Q: The target is a DUF6984 domain-containing protein from Mesorhizobium.

Target sequence: MAIVLPLETEVLNELRLELLKFLSDHSGLSVPAAVSFTKMDDGDMGSFEAVAVGHSLTTKARLISDFAYTDVDGMGVLVSAFSDGHVISAVDFWRYDFGPILSFPEAKDLEAR

Starting nanobody, numbered sequentially like the target: QVQLQESGGGLVQPGGSLRLSCAASGFTFRLAPLSWVRQAPGEGREWVSSISPGDDDAWYADSVKGRFTIARDNVKNTLYLLMDSLKSDDTAVYYCAKSSLGVDGKRKIYWGQGTQVTVSS

Folding the sequences together gives this model.
Amino acid sequence: MAIVLPLETEVLNELRLELLKFLSDHSGLSVPAAVSFTKMDDGDMGSFEAVAVGHSLTTKARLISDFAYTDVDGMGVLVSAFSDGHVISAVDFWRYDFGPILSFPEAKDLEAR
Amino acid sequence: QVQLQESGGGLVQPGGSLRLSCAASGFTFRLAPLSWVRQAPGEGREWVSSISPGDDDAWYADSVKGRFTIARDNVKNTLYLLMDSLKSDDTAVYYCAKSSLGVDGKRKIYWGQGTQVTVSS
């Protein structure tokens, strides 16, 4: 069951890290030892950047995987990982009705697409 | 450059049907989730329906569920909205929409010009 929002930033960043680990493992990629998370300006859909300390966000990242989960109100949410081939640098959320997500997924809530 | 062009709107009587089309270019169509959104006069934009990439899973607003069908043609790069049992409340400009992560790491939503649907009693 996805975890209902809102959450304190510290708690949300722990969930982002767990999601990043899951997505990275699925794609055979490692997670950088020190990662900073940045919320994207997406209308609270949940998208975030994952930037290794000392690195810059790259626009060369490309879509490597899609997952989906069902939000607490039954709406579908697409979760997409973007990578430069070495690490995942962005995780995109798109709730299909363009609304803010109401819950944040754990690995068990995700279905591969 | 992402481009979306809606067509197929028109004037129809209550209970009638229309098929809207959205011609798309500038992105890999079959990999993109896509949506229909509408805006009635004096109202904000209201989500209508979305379709997943590749799997044809579809979601509908409660107000249209059972009457509207979203479909895609990955050969023609065209999104469709099949509207049946139209009501006066369906009168709106209908837009197709694509959401994507922008080059600056910010989400962008691309819209077409819209097509007018008018259901007159």

A: All structures and outcomes here are computed predictions, not experimental measurements.

Q: The binder's S52, in CDR2, only grazes target Y96. Does S52F make this binder stickier?

A: No, it is predicted to be less sticky. The variant has no reliable pose, so its contacts are unknown; a large ring may be a poor fit beside Y96. The starting design remains the template on which substitutions are made.

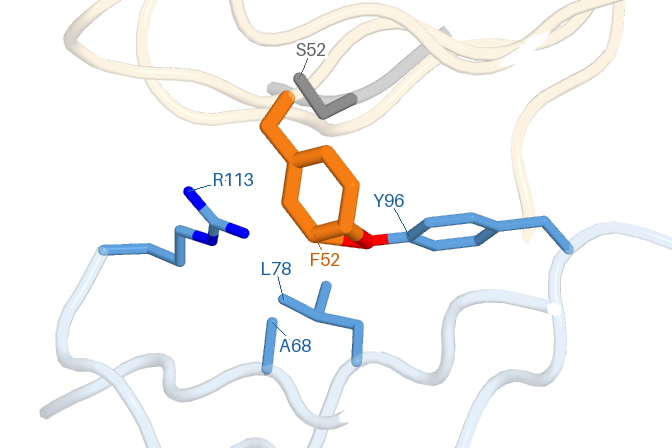
S52F near target L78, Y96 and R113, with the old side chain gray, the new one orange and target residues blue. In every panel, a dashed line is a polar contact in that particular model; the text goes by what most predictions agree on, which may be fewer bonds.

Q: In CDR3, V103 has no steady contact and G105 brushes target M40. Does V103F+G105R outperform the template at binding?

A: Yes, it is predicted to outperform, and becomes the template. R105 lies against target E49 and L57 and forms a salt bridge with E49, while F103 has no consistent partner. The added charge pair is a plausible reason, though neither substitution is tested alone.

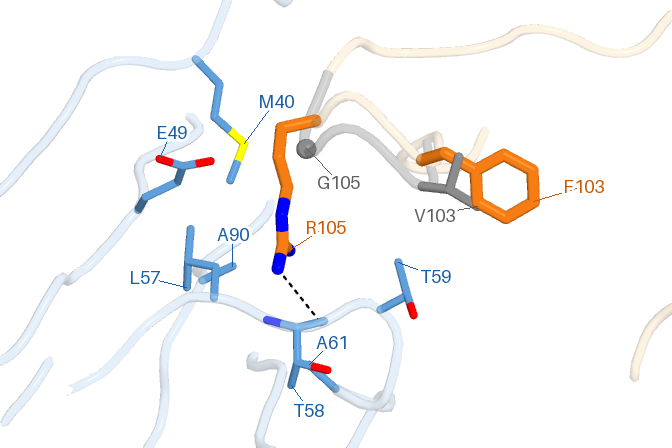
V103F+G105R with target M40, E49, L57 and T58.

Q: In this template, binder S52 hydrogen-bonds to target R113. Does S52N hurt or help binding?

A: It hurts predicted binding badly, and no dependable pose emerges. Asparagine can also form hydrogen bonds, so polarity alone seems insufficient; serine's size and geometry probably matter.

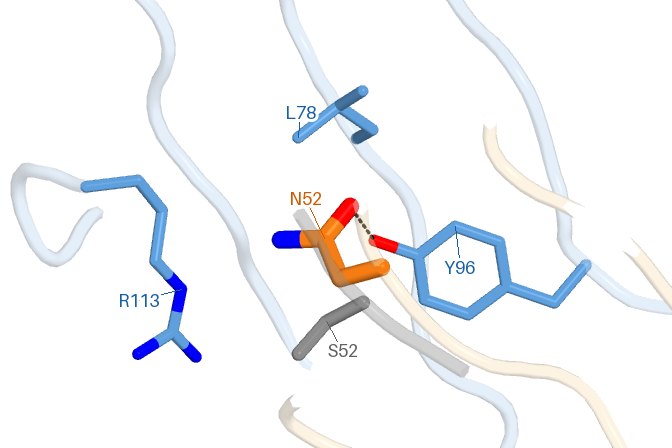
S52N with target L78, Y96 and R113.

Q: S50 in CDR2 rests against target Y96 and hydrogen-bonds to its backbone. Does S50D make the binder stickier?

A: No, far less sticky in the prediction, with no clear placement. A carboxylate would probably be costly to bury here, and it cannot donate a hydrogen bond as serine can.

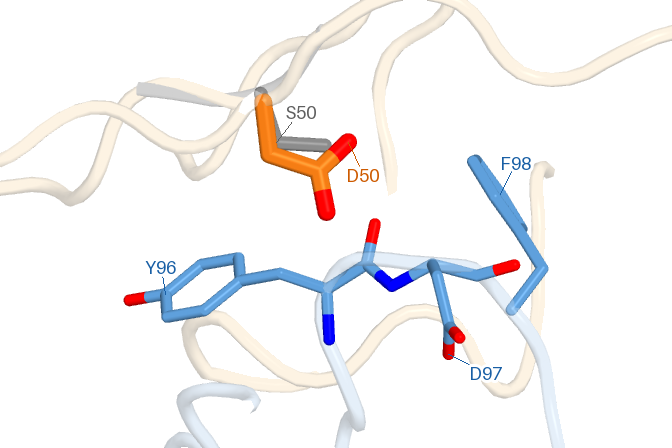
S50D laid onto the template's pose, with target Y96, D97 and F98.

Q: P33 in CDR1 nestles against target L78, W94 and Y96, and P53 in CDR2 also meets L78. Does P33Y+P53I outperform the template?

A: No, it is expected to underperform by far, and its pose is uncertain. Prolines offer compact nonpolar surfaces and restrain loops, so larger replacements could disturb both fit and loop shape. Either might be responsible.

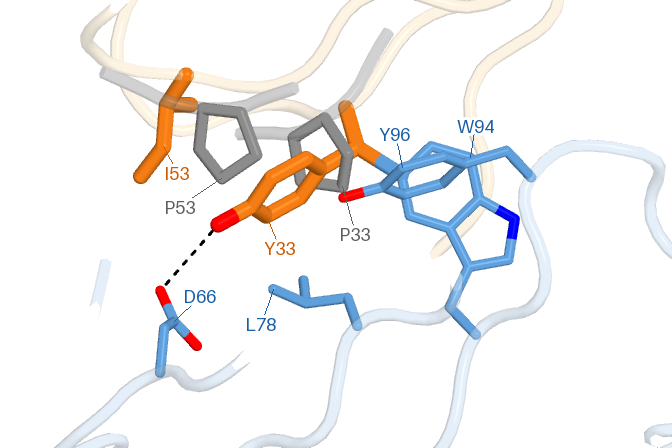
P33Y+P53I with target D66, L78, W94 and Y96.

Q: Binder S50 bonds to the backbone of target Y96, and S99 in CDR3 touches target W94. Say whether S50D+S99M hurts or helps.

A: It greatly hurts modelled binding and leaves no trustworthy pose. S50D already does that alone, so this round says little about methionine at 99.

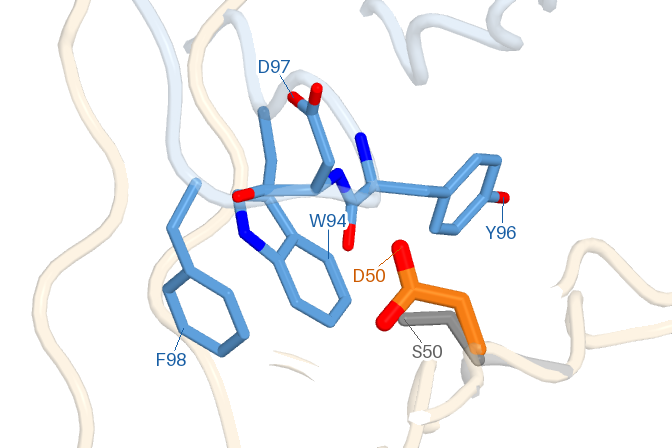
S50D from this pair, laid onto the template's pose, with target W94, Y96, D97 and F98.

Q: I109 in CDR3 leans on target F98. Does I109L make the binder stickier?

A: Yes, it is predicted to be stickier, and I109L joins the template. Yet L109 only skims F98, so the contacts do not explain the gain. Leucine keeps the hydrophobic character while moving the branch away from the backbone, which might suit the loop.

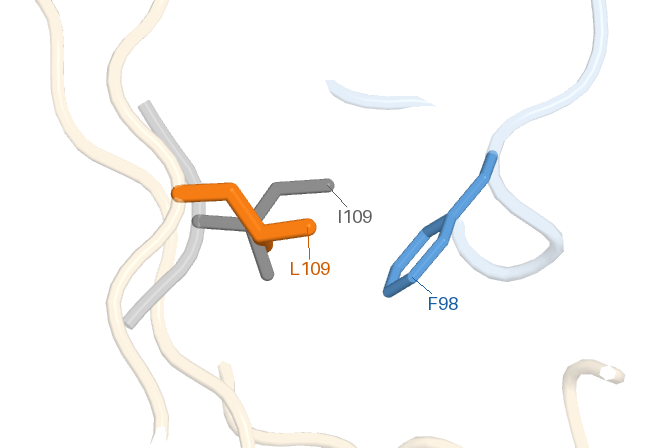
I109L beside target F98.

Q: W59 in CDR2 covers target M75, G76 and Y96. R107 in CDR3 touches target W94, forms salt bridges with D42 and D92, and hydrogen-bonds to S47 and the F93 backbone. Does W59D+R107L outperform the template?

A: No, its computed binding is far weaker, with no settled pose. Aspartate lacks tryptophan's broad surface, and leucine cannot make arginine's polar bonds. Both losses could contribute.

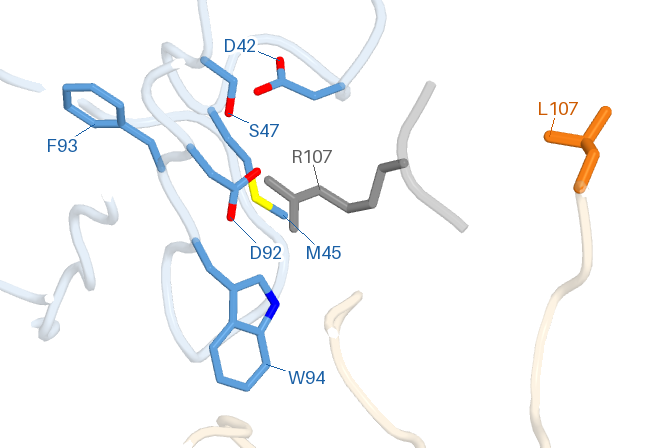
R107L laid onto the template's pose, with target D42, S47, D92, F93 and W94.

Q: D57 in CDR2 forms a salt bridge with target R113, and binder S99 now lightly touches target W94. Does D57E+S99N hurt or help?

A: Neither, by prediction, so the template stays. E57 keeps only a glancing contact with R113, while N99 sits against W94 and hydrogen-bonds to target D92. A loss and a gain may cancel, or both may matter little.

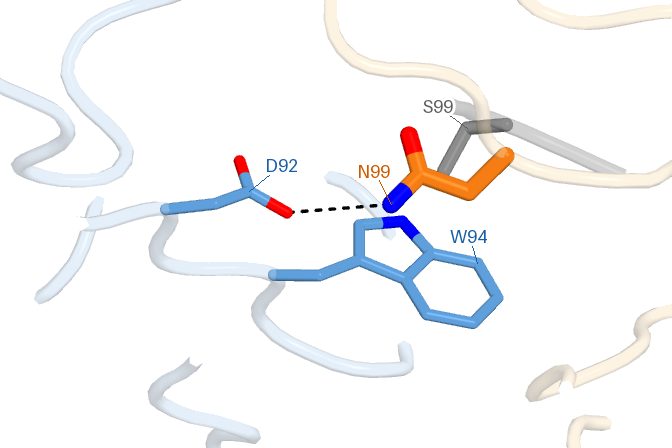
S99N with target D92 and W94.

Q: Binder S50 holds the backbone of target Y96, whereas D55 in CDR2 now has no steady partner. Does S50Y+D55G make the binder stickier?

A: No, much less sticky as modelled, and it cannot be placed reliably. Tyrosine may overfill the space serine occupies, though glycine could also loosen the loop.

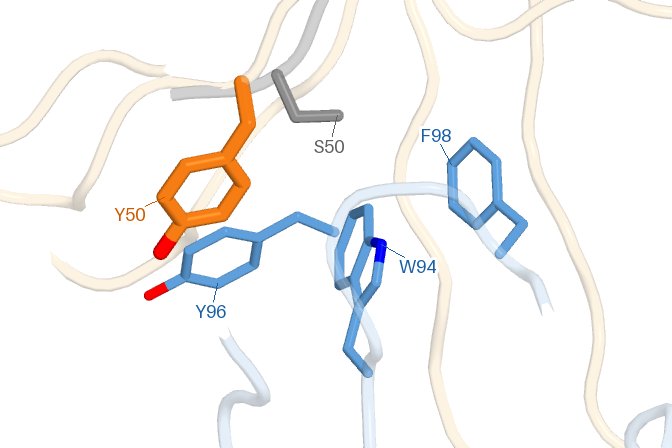
S50Y with target W94, Y96 and F98.

Q: S52A removes the binder hydroxyl that bonds to target R113. Does this variant outperform the template?

A: No, it is predicted to underperform. A52 only brushes target Y96 and R113, and the hydrogen bond is gone. Alongside the phenylalanine and asparagine results, this suggests the position needs both small size and a well-placed hydroxyl.

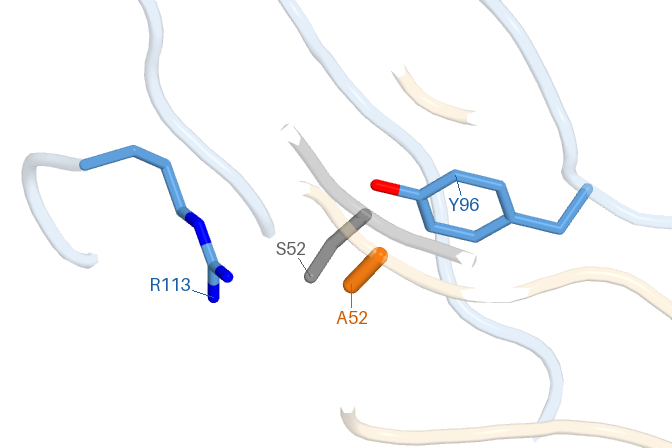
S52A with target Y96 and R113.

Q: Binder S52 bonds to target R113, and binder R107 engages target D42, S47, D92, F93 and W94. Say whether S52D+R107V hurts or helps.

A: It hurts predicted binding severely. D52 makes a salt bridge with R113 and touches and hydrogen-bonds to target Y96. However, V107 has no steady contact, the pose shifts, and binder D57 loses its bridge to R113. The new bonds apparently cannot offset what is lost.

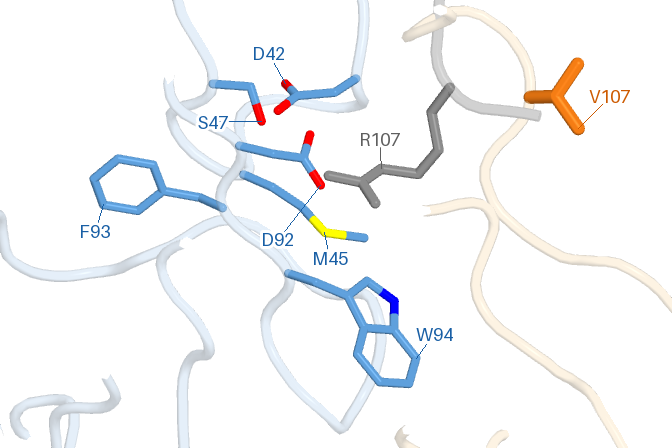
R107V with target D42, S47, D92, F93 and W94.

Q: Binder P33 fits against target L78, W94 and Y96, and binder S52 bonds to target R113. Does P33T+S52F make the binder stickier?

A: No, it is expected to be far less sticky, and its pose is unresolved. S52F is unfavorable alone in the starting design. Threonine may add a cost by bringing a hydroxyl to a nonpolar patch, but its share is unknown.

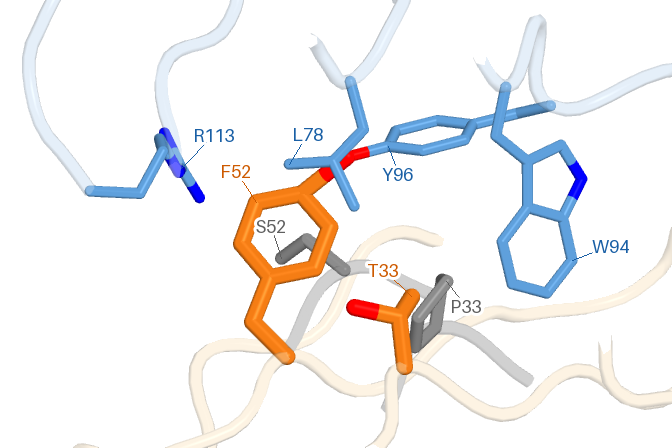
P33T+S52F with target L78, W94, Y96 and R113.

Q: S52D+W59N replaces that same serine and the binder tryptophan lying across target M75, G76 and Y96. Does it outperform the template?

A: No, it underperforms heavily in the prediction, without a credible pose. A small amide probably cannot cover the surface that the indole ring does, although D52 may also be at fault.

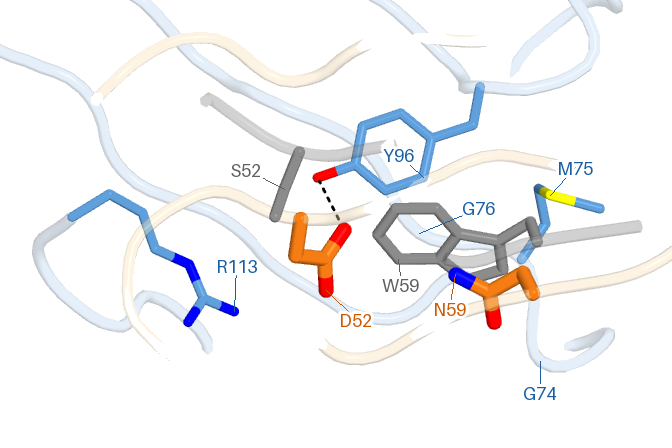
S52D+W59N with target M75, G76, Y96 and R113.

Q: Binder W59 covers that patch, while L101 in CDR3 contacts target M40. Does W59N+L101N hurt or help?

A: It hurts computed binding greatly, and the placement is uncertain. Two hydrophobic side chains become polar, which plausibly weakens packing against both target methionines. Their effects cannot be separated.

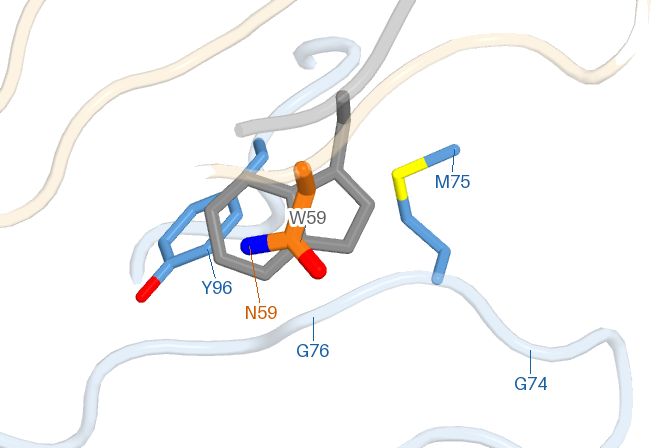
W59N with target G74, M75, G76 and Y96.

Q: S35 in CDR1 touches target F98, and binder L101 meets target M40. Does S35M+L101M make the binder stickier?

A: No, it is predicted to be far less sticky. M35 reaches target W94 and F98, and M101 reaches target M40, F82 and D92, but the binder's framework V37 loses contact with F98. The longer residue at 35 may spoil the fit around that ring. Touching more residues need not mean fitting better.

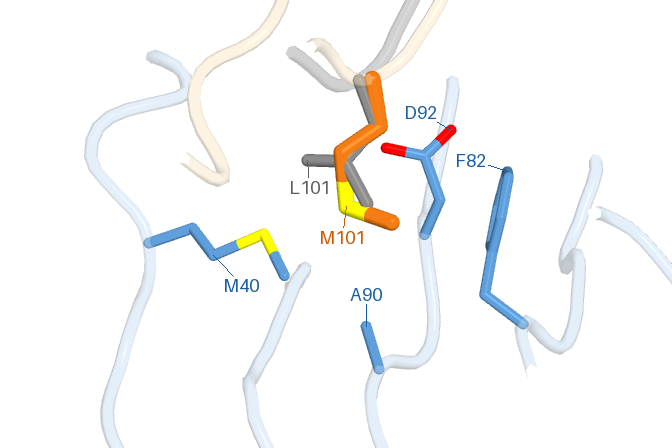
L101M with target M40, F82, A90 and D92.

Q: Binder S52 bonds to target R113, and binder F103 now rests on target T58. Does S52D+F103I outperform the template?

A: No, its modelled binding is far weaker. D52 again bonds to target Y96 and R113, while I103 just grazes target T59. Binder W59 gains a hydrogen bond to the target G74 backbone, but binder W47 loses its packing against Y96 and binder D57 its bridge to R113. D52 may simply compete with D57 for the arginine, and losing the ring at 103 could also matter.

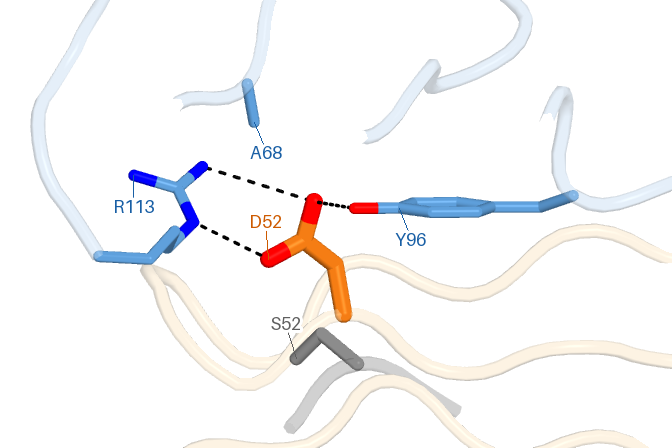
S52D with target A68, Y96 and R113.

Q: Neither G102 nor D104 in CDR3 has a steady target contact. Say whether G102S+D104P hurts or helps.

A: It helps predicted binding, and both substitutions enter the template. S102 still has no regular partner, and P104 only skims target E49, L57 and T58, so direct contacts explain little. Replacing glycine and adding proline may steady the loop, and removing a negative charge near E49 may ease repulsion.

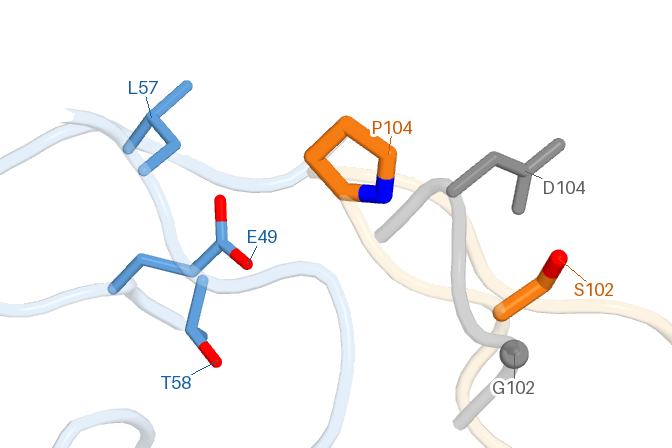
G102S+D104P with target E49, L57 and T58.

Q: D56 in CDR2 forms a salt bridge with target R113. Does D56S make the binder stickier?

A: No, about equally sticky by prediction, so the template is unchanged. S56 hydrogen-bonds to R113 instead, which may be enough with the binder's acidic D57 next door.

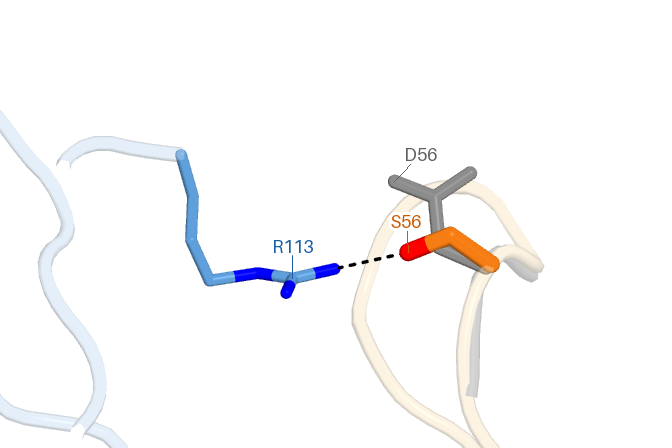
D56S beside target R113.

Q: Which design comes out best overall?

A: The one carrying G102S+V103F+D104P+G105R+I109L, all in CDR3. It is predicted to bind far better than the start, with a confidently modelled interface.

Its sequence: QVQLQESGGGLVQPGGSLRLSCAASGFTFRLAPLSWVRQAPGEGREWVSSISPGDDDAWYADSVKGRFTIARDNVKNTLYLLMDSLKSDDTAVYYCAKSSLSFPRKRKLYWGQGTQVTVSS

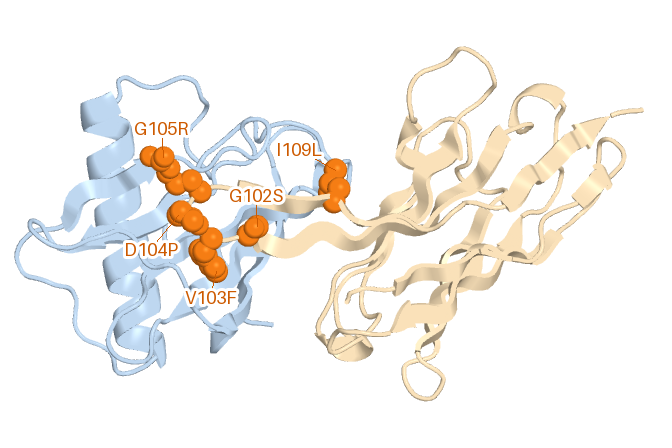
The whole final complex, target pale blue and binder pale orange, with side chains that differ from the start as orange spheres.

Q: What does this target want from a binder?

A: The predictions favor a close fit around the target's aromatic W94, Y96 and F98. The binder supplies compact residues at P33, S35, V37 and S50, flanked by the broad rings of W47 and W59, with W47 and S50 bonding to the Y96 backbone. Target R113 is best met by serine at binder position 52 and nearby acids at 56 and 57, where some variation appears tolerated.

In CDR3, they favor arginine at 107 to engage target D92, S47 and the F93 backbone, leucines at 101 and 109, and the S102 and P104 pair. In that final loop, F103 lies against target T59, A61, F82 and A90. R105 touches target T38 and bonds through its backbone to target D41 and E49, so its earlier salt bridge appears dispensable.

They argue against replacing binder S52, putting an acid at 50, or combinations that enlarge 33, 35 or 50 or remove W59 or R107. The predicted gains come from preserving that core and adjusting CDR3 around R107.